The target was the flagellar protein FliJ from Ectothiorhodospiraceae.

Target sequence: MNRSARLQPVQRLAGDKADEAGRELAEARQKLDAQRQQLQQLMTFRQEYAQQLQDQNGGINAARLRDFNAFISRIDQAIQQQHKAVAEARRAVEAQRQDWLDAYSHSRAVDRVVDRFRDEEQRAADRREQLQLDELARRTYTNPLLGS

Starting minibinder sequence: SEEEENRAIAKMLSNVGLVMRLTGEPLTEEEILEYMRLQAELMGGLSDEKMKEFVKAFLKRVNQ

The two are predicted to dock like this:
Amino acid sequence: MNRSARLQPVQRLAGDKADEAGRELAEARQKLDAQRQQLQQLMTFRQEYAQQLQDQNGGINAARLRDFNAFISRIDQAIQQQHKAVAEARRAVEAQRQDWLDAYSHSRAVDRVVDRFRDEEQRAADRREQLQLDELARRTYTNPLLGS
Amino acid sequence: SEEEENRAIAKMLSNVGLVMRLTGEPLTEEEILEYMRLQAELMGGLSDEKMKEFVKAFLKRVNQ
Repeated sequence: MNRSARLQPVQRLAGDKADEAGRELAEARQKLDAQRQQLQQLMTFRQEYAQQLQDQNGGINAARLRDFNAFISRIDQAIQQQHKAVAEARRAVEAQRQDWLDAYSHSRAVDRVVDRFRDEEQRAADRREQLQLDELARRTYTNPLLGS
Repeated sequence: SEEEENRAIAKMLSNVGLVMRLTGEPLTEEEILEYMRLQAELMGGLSDEKMKEFVKAFLKRVNQ
């Protein structure tokens, strides 16, 4: 078994690991995007809710103002939790991106080694074939035409 | 219009639901209604009966 064929299981494993890392990265990015969308939803909610109070003609009583401020505080608490969720998801994407880069670079390095061995094996096979053709030509030249 | 009113109520409850999930603190029916009444006044009014109906259905679904 030649060297390129002996490396094929290693090449396949490296490629499979790179593909798996790529899927994990895509999943992590999807989770980050979902968390960012929720943060945007909360920030829009807070802005609209606060704007609606500012559009009041000053007719809101003290009890209603207190209830409004209490609910703003709950929205702010939710925003705080969502900032943490986004930061965690971003760190997960960064970690998965590094894992993917490592797996991809390794797979590419193995690919290059296999290709080099295949090229070397093909050139060796071509040299053997040329020597056989040269020997056949020598026998033909010496047997049928000159010395038979 | 009734469709526009229903969408406004659904949007308010979607936002409330997200706040409840993230804070881990449930809001009571009355707390949700206080928020919606303020917003309904600023939007030119929504039926209090319809808001109560939607909030009860929302809480039933959330507690499933």

All structures and effects on binding described here were computed from models of the complex, and none was measured.

## Round 1: the first helix

The binder took three swaps: serine 14 to asparagine, valine 16 to serine and leucine 22 to arginine. Predicted affinity fell sharply relative to the starting design, and no reliable complex emerged. Ser14 and Val16 had only grazed the target, whereas Leu22 had rested against its Leu42, Ala78 and Gln82. A long, charged side chain may have suited that partly hydrophobic site poorly, though the swaps were not tested separately.

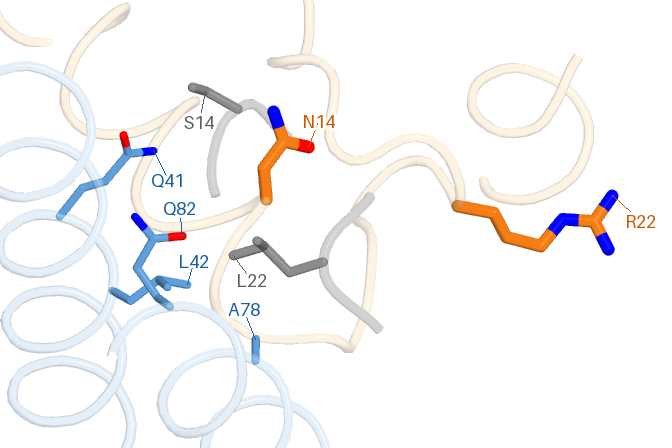
Leucine 22 to arginine and serine 14 to asparagine, laid onto the earlier pose, with old side chains gray, new ones orange and target Gln41, Leu42, Ala78 and Gln82 blue. Only one of the repeated predictions is pictured each time, with dashes for its possible hydrogen bonds; some don't hold up in repeat predictions, and the text doesn't count them.

## Round 2: position 35

Between the working design, still the starting sequence, and its tyrosine 35 to phenylalanine variant, neither was predicted to bind better. Tyr35, in the second helix, had leaned on target Phe71, and Phe35 also reached Phe45 and Tyr49. The ring alone apparently sufficed among these aromatic neighbors, but the wider contact brought no gain.

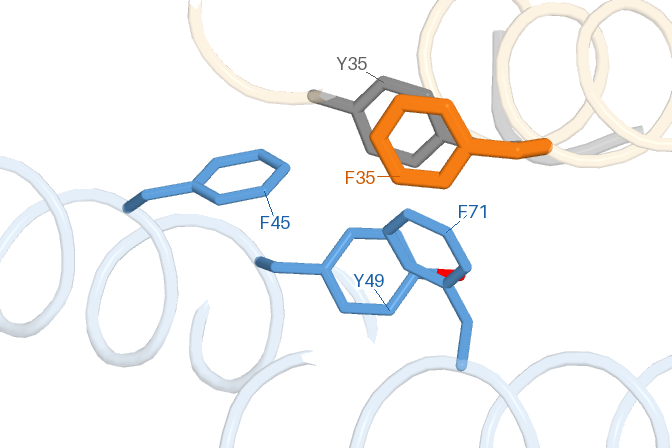
Tyrosine 35 to phenylalanine, with target Phe45, Tyr49 and Phe71.

## Round 3: two helices and their loop

Serine 14 to aspartate, leucine 22 to phenylalanine, leucine 27 to isoleucine and leucine 38 to alanine made for a much worse predicted binder. Its placement was too uncertain to interpret. All three leucines had touched the target, Leu27 at Arg74 and Leu38 at Phe68, so reshaping them together may have removed too much support.

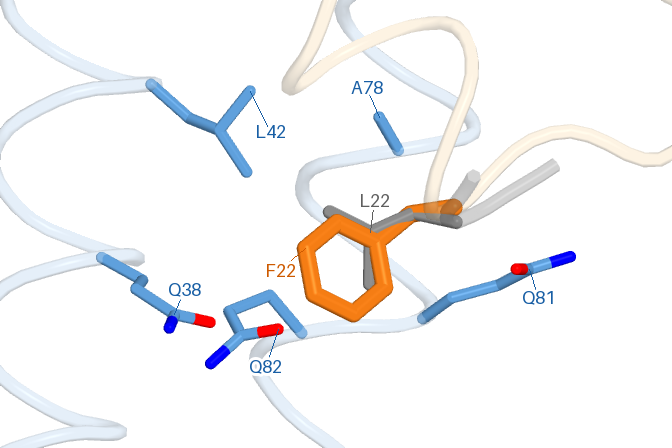
Leucine 22 to phenylalanine, with target Gln38, Leu42, Ala78, Gln81 and Gln82.

## Round 4: position 15

Modelled binding after asparagine 15 to alanine was weaker. Alanine still touched target Phe45 but had no amide to hydrogen-bond with Gln41, and binder Leu22 lost contact with target Leu42 and Gln82. New hydrogen bonds from binder Thr23 and the Glu25 backbone to target Arg74 evidently did not compensate.

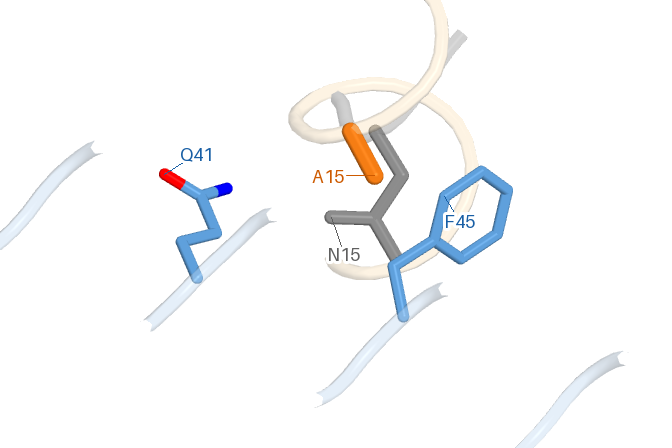
Asparagine 15 to alanine, with target Gln41 and Phe45.

## Round 5: positions 14, 25 and 35

Serine 14 to threonine, glutamate 25 to threonine and tyrosine 35 to phenylalanine were together about neutral for predicted binding. Both threonines stayed at the fringe, Thr14 near target Gln41 and Thr25 near Arg74. Phe35 again met the target's aromatic cluster, consistent with round 2.

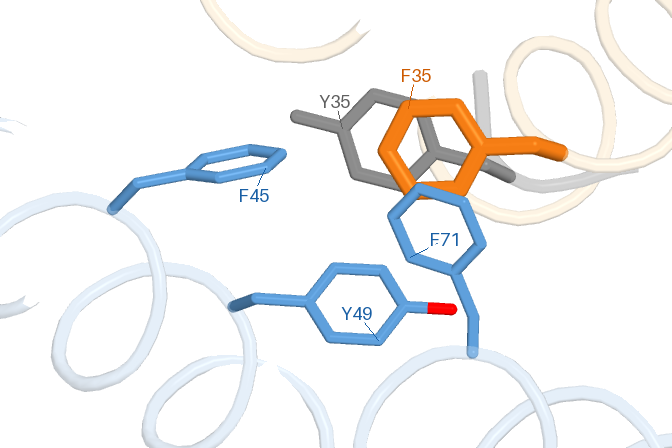
Tyrosine 35 to phenylalanine, with target Phe45, Tyr49 and Phe71.

## Round 6: positions 18, 19 and 42

Grafting leucine 18 to tyrosine, valine 19 to aspartate and leucine 42 to glutamine onto the working design greatly loosened its predicted grip. No trustworthy pose remained. Val19 had nestled among target Phe45, Arg74, Ile75 and Ala78. Burying a carboxylate there would probably be costly even beside an arginine, although the other swaps also disturbed existing contacts.

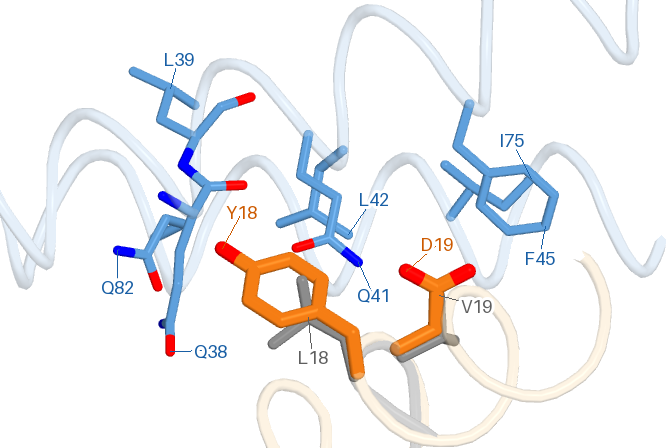
Valine 19 to aspartate and leucine 18 to tyrosine, overlaid on the earlier pose near target Gln38, Gln41, Leu42, Phe45 and Ile75.

## Round 7: position 18

With leucine 18 to methionine, computed affinity decreased. Met18 touched the same target residues as leucine, Gln38, Gln41 and Leu42, but the neighboring bond from binder Asn15 to Gln41 disappeared. Leucine's compact, branched shape may have held this part of the helix in place better than a flexible chain.

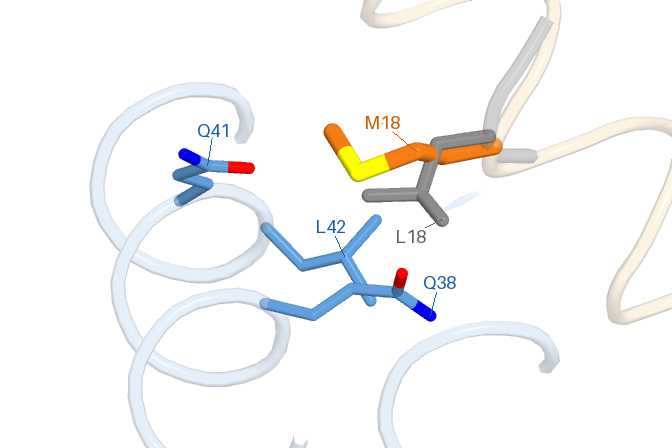
Leucine 18 to methionine, with target Gln38, Gln41 and Leu42.

## Round 8: the loop and second helix

Compared with a variant carrying glutamate 25 to histidine, glutamate 31 to tyrosine and leucine 38 to valine, the working design was by far the better predicted binder. The variant found no dependable position. Neither glutamate had made much contact, so one suspect was valine, which is shorter than leucine, less suited to helices and perhaps unable to reach target Phe68.

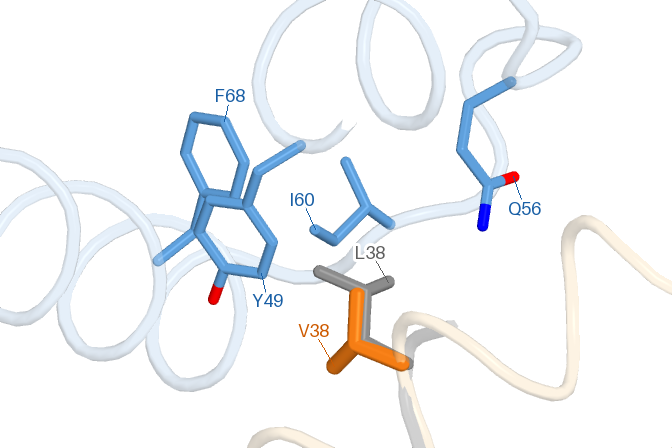
Leucine 38 to valine, overlaid on the earlier pose near target Tyr49, Gln56, Ile60 and Phe68.

## Round 9: positions 22, 25 and 38

Leucine 22 to valine, glutamate 25 to proline and leucine 38 to lysine made for an essentially unchanged binder in the predictions. Val22 kept target Ala78 and reached Gln81 but lost Leu42 and Gln82. Lys38 traded packing on target Phe68 for a salt bridge with Asp67, while Thr23 and the Pro25 backbone hydrogen-bonded to target Arg74. Polar gains may have offset the lost packing.

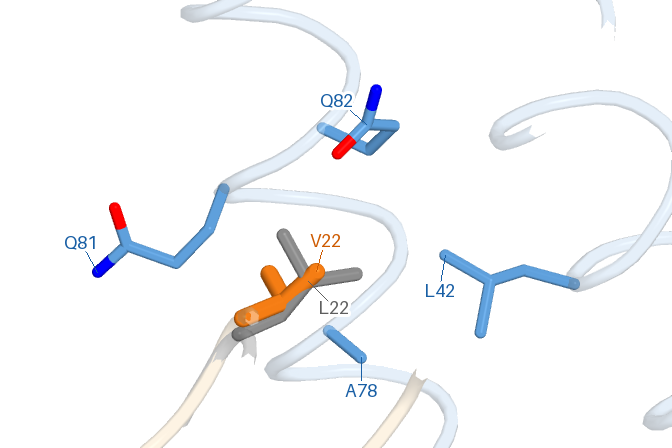
Leucine 22 to valine, with target Leu42, Ala78, Gln81 and Gln82.

## Round 10: both contact helices

After asparagine 15 to aspartate, leucine 18 to phenylalanine, glutamate 34 to glutamine and leucine 42 to phenylalanine, expected binding was far weaker. The complex could not be modelled with confidence. Glutamine removed a possible repulsion from target Asp67, but the set also placed a charge at the Gln41 contact and rigid rings where leucines had fitted, any of which could have outweighed that relief.

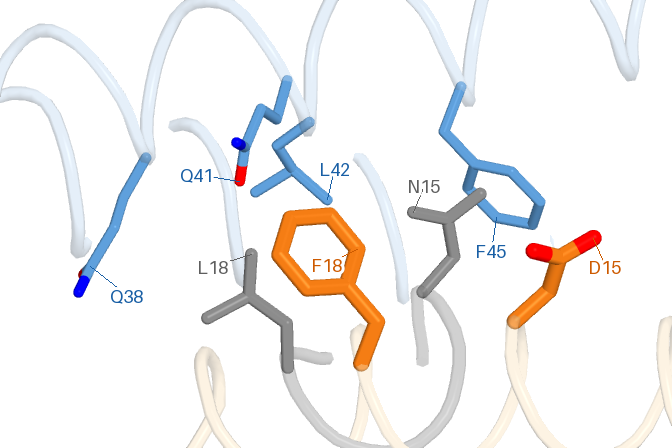
Leucine 18 to phenylalanine and asparagine 15 to aspartate, with target Gln38, Gln41, Leu42 and Phe45.

## Round 11: positions 22, 27 and 41

Leucine 22 to phenylalanine, leucine 27 to isoleucine and glutamate 41 to methionine were unfavorable for predicted binding. Phe22 exchanged target Leu42 for Gln81, Ile27 added Phe71, and uncharged Met41 gave up the salt bridge to Arg64. The binder's Lys11 and Asn15 also lost their bonds to target Glu48 and Gln41. New backbone bonds from the loop to target Arg74 apparently could not cover these losses.

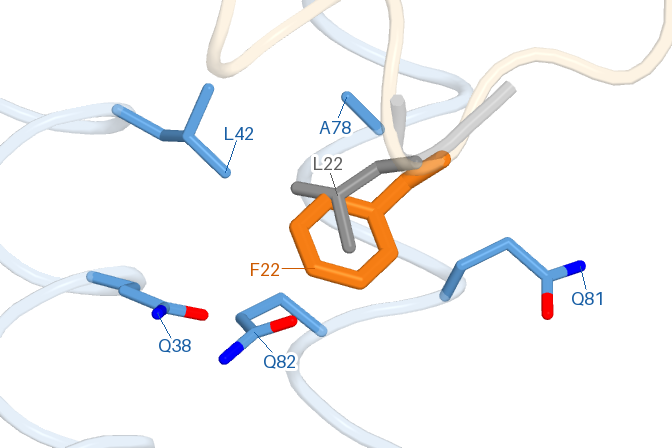
Leucine 22 to phenylalanine, with target Gln38, Leu42, Ala78, Gln81 and Gln82.

## Round 12: positions 11, 16 and 35

Introducing lysine 11 to proline, valine 16 to proline and tyrosine 35 to glutamate severely weakened the working design's modelled hold. No credible pose was left. The prolines probably disrupted the first helix, since proline cannot donate a backbone hydrogen bond. The set also removed the lysine that paired with target Glu48 and put a charge where a ring had met Phe71.

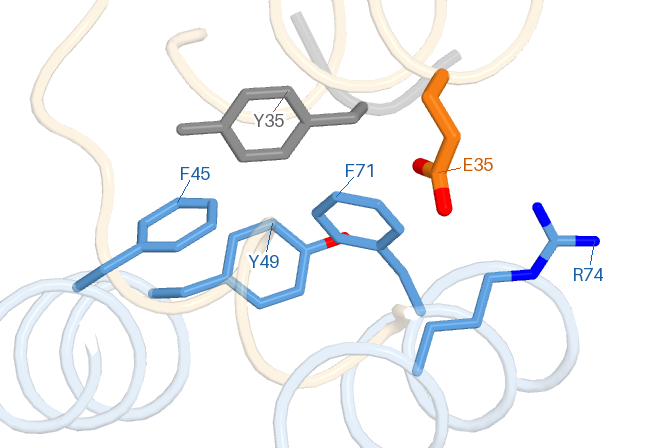
Tyrosine 35 to glutamate, overlaid on the earlier pose near target Phe45, Tyr49, Phe71 and Arg74.

## Round 13: all three helices

With glutamate 2 to aspartate, leucine 38 to methionine, leucine 42 to serine and alanine 57 to glutamate, predicted affinity increased. Met38 kept target Phe68 and extended to Tyr49, while Ser42 replaced packing on Gln52 and Gln56 with a hydrogen bond to Gln52. Positions 2 and 57 made no lasting contact, so the second helix was the likelier source of the gain. All four swaps entered the working design.

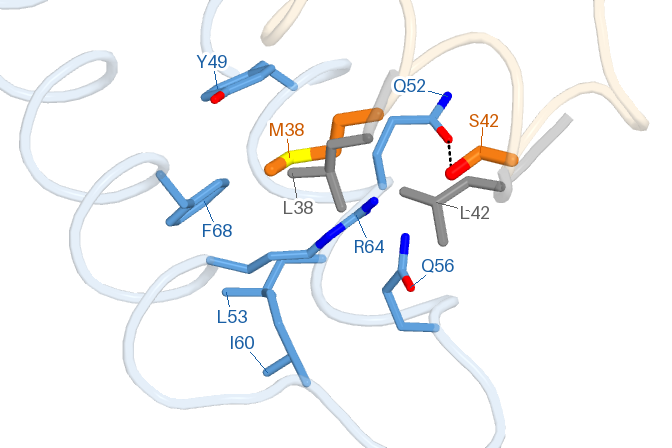
Leucine 38 to methionine and leucine 42 to serine, with target Tyr49, Gln52, Gln56 and Phe68.

## Round 14: position 39

Of the working design and its glutamine 39 to arginine variant, the better predicted binder was the variant. Both side chains lay against target Gln52, so the contacts did not explain the improvement. Arg39 was carried forward.

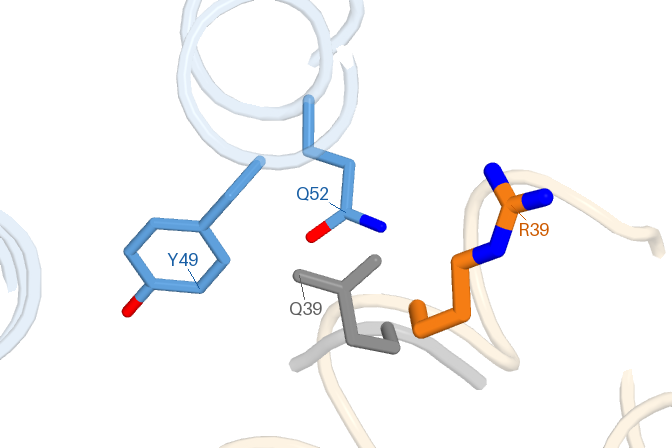
Glutamine 39 to arginine, with target Tyr49 and Gln52.

## Round 15: four polar positions

Lysine 11 to tyrosine, asparagine 15 to alanine, glutamate 25 to alanine and glutamate 34 to leucine made for a binder of about equal predicted strength. Tyr11 met target Glu48 with a hydrogen bond in place of the salt bridge, and Leu34 settled against Asp67. Ala15 lost the bond to target Gln41, and the backbone bond from position 25 to Arg74 lapsed. Gains elsewhere, including a salt bridge from binder Glu31 to Arg74, may have masked the cost of Ala15 seen in round 4. The working design was retained.

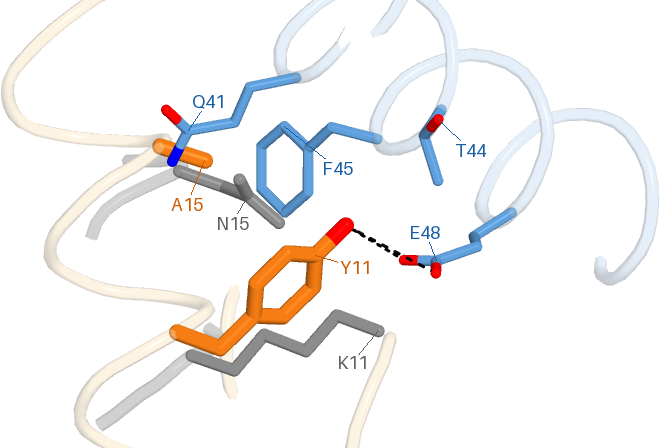
Asparagine 15 to alanine and lysine 11 to tyrosine, with target Gln41, Thr44, Phe45 and Glu48.

## Round 16: positions 39, 42 and 55

Computed binding after arginine 39 to aspartate, serine 42 to leucine and valine 55 to alanine was much weaker. Asp39 made a backbone hydrogen bond to target Gln52, which Ser42 had by then only brushed. Binder Leu42 found no steady partner, and Val19 lost target Ile75. Position 55, in the third helix, was outside the interface, but shrinking it might have unsettled the binder's own fold.

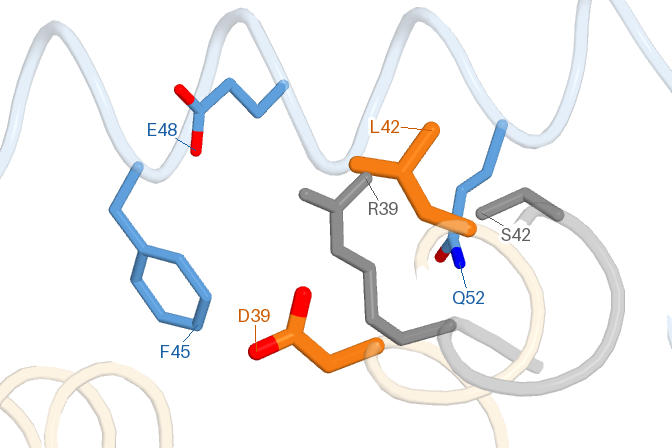
Arginine 39 to aspartate and serine 42 to leucine, with target Phe45, Glu48 and Gln52.

## Round 17: positions 31, 39 and 42

Glutamate 31 to arginine, arginine 39 to aspartate and serine 42 to leucine were highly favorable for predicted binding, and all were adopted. Binder Leu42 now sat among target Tyr49, Gln52, Leu53, Gln56 and Phe68, with a backbone hydrogen bond to Gln56. Asp39 lay against target Tyr49, binder Val19 gained Phe71, and Tyr35 hydrogen-bonded to Arg74.

The deeper seating of leucine plausibly drove the gain, yet round 16 had shared two of these swaps. The difference therefore lay in adding Arg31, keeping Val55, or both. Arg31 itself sat near the like-charged target Arg74, which offered no direct explanation.

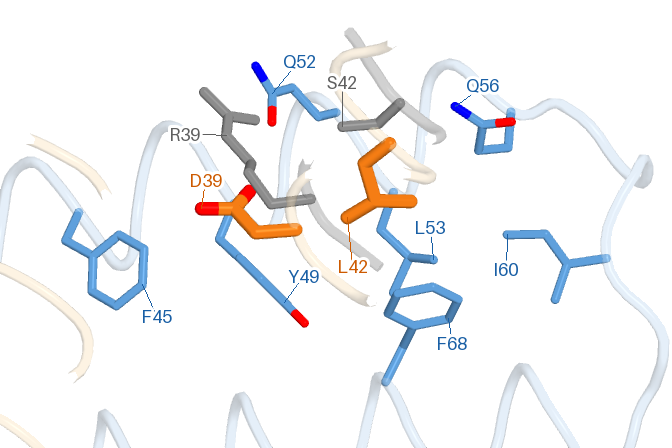
Serine 42 to leucine and arginine 39 to aspartate, with the old binder laid onto the new pose near target Tyr49, Gln52, Leu53, Gln56 and Phe68.

## Round 18: positions 15, 35, 38 and 42

Adding asparagine 15 to threonine, tyrosine 35 to tryptophan, methionine 38 to isoleucine and leucine 42 to histidine greatly slackened the predicted grip. Thr15 preserved the bond to target Gln41, and Trp35 and Ile38 spread further over the aromatic cluster. However, His42 held none of leucine's contacts, and binder Lys11 lost target Glu48. Broader packing nearby apparently could not replace these anchors.

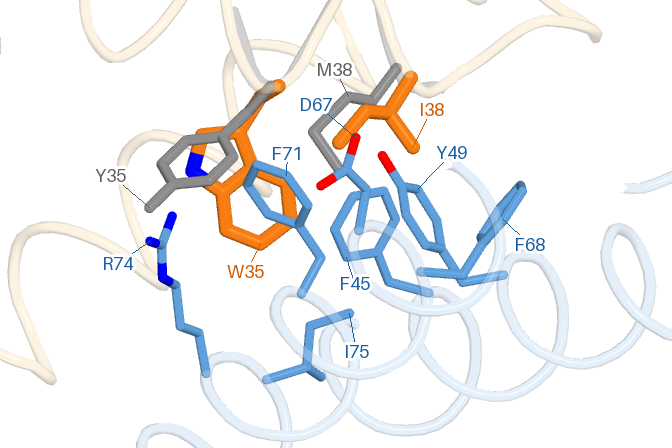
Methionine 38 to isoleucine and tyrosine 35 to tryptophan, with target Phe45, Tyr49, Asp67, Phe68, Phe71 and Arg74.

## Round 19: positions 11, 18 and 35

With lysine 11 to valine, leucine 18 to methionine and tyrosine 35 to arginine, expected affinity dropped steeply. The binder's position became uncertain. Valine could not form a salt bridge with target Glu48, Met18 had already been unfavorable alone, and Arg35 replaced the ring beside target Phe71 with a charge that Arg74 might repel.

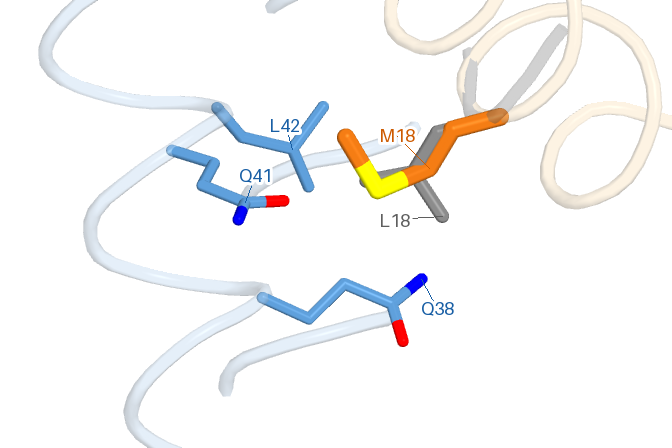
Leucine 18 to methionine, with target Gln38, Gln41 and Leu42.

## What the predictions favored

The best design came from round 17 and was predicted to bind far better than the start, with a confidently modelled interface. It carried the new residues Asp2, Arg31, Met38, Asp39 and Glu57, with leucine restored at position 42.

Final sequence: SDEEENRAIAKMLSNVGLVMRLTGEPLTEERILEYMRMDAELMGGLSDEKMKEFVKEFLKRVNQ

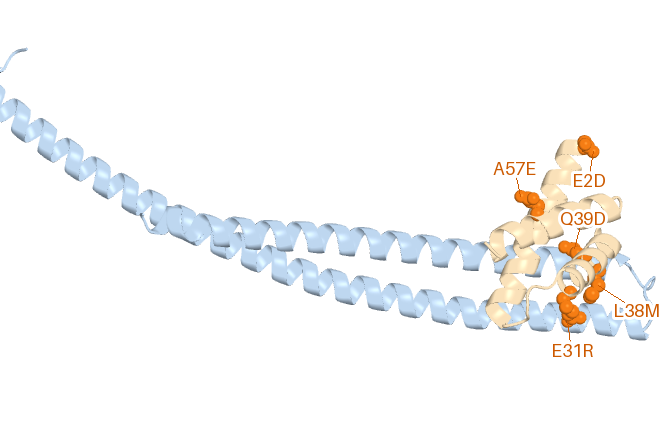
The final complex, with the target pale blue, the binder pale orange and side chains differing from the start as orange spheres.

On the binder's first helix, the predictions favored aliphatic side chains: Leu18 against target Gln38, Gln41 and Leu42, Val19 among Phe45, Phe71, Ile75 and Ala78, and Leu22 near Ala78. On the second, they favored tyrosine or phenylalanine at 35 beside target Phe71, methionine at 38 over Phe68, and a leucine at 42 able to settle between Tyr49, Leu53 and Phe68. Polar partners bordered this core, with binder Lys11 pairing with target Glu48, Asn15 with Gln41, Glu25 with Arg74 and Glu41 with Arg64.

The clearest swaps to avoid were alanine at 15 and methionine at 18, each predicted to weaken binding on its own. Helix prolines, charges at 19, 22 or 35, and rings at 18, 22 or 42 appeared only in unfavorable combinations, so their individual costs remained uncertain. Overall, the predictions favored well-seated hydrophobic side chains with their polar neighbors intact, and wider contact alone was not enough.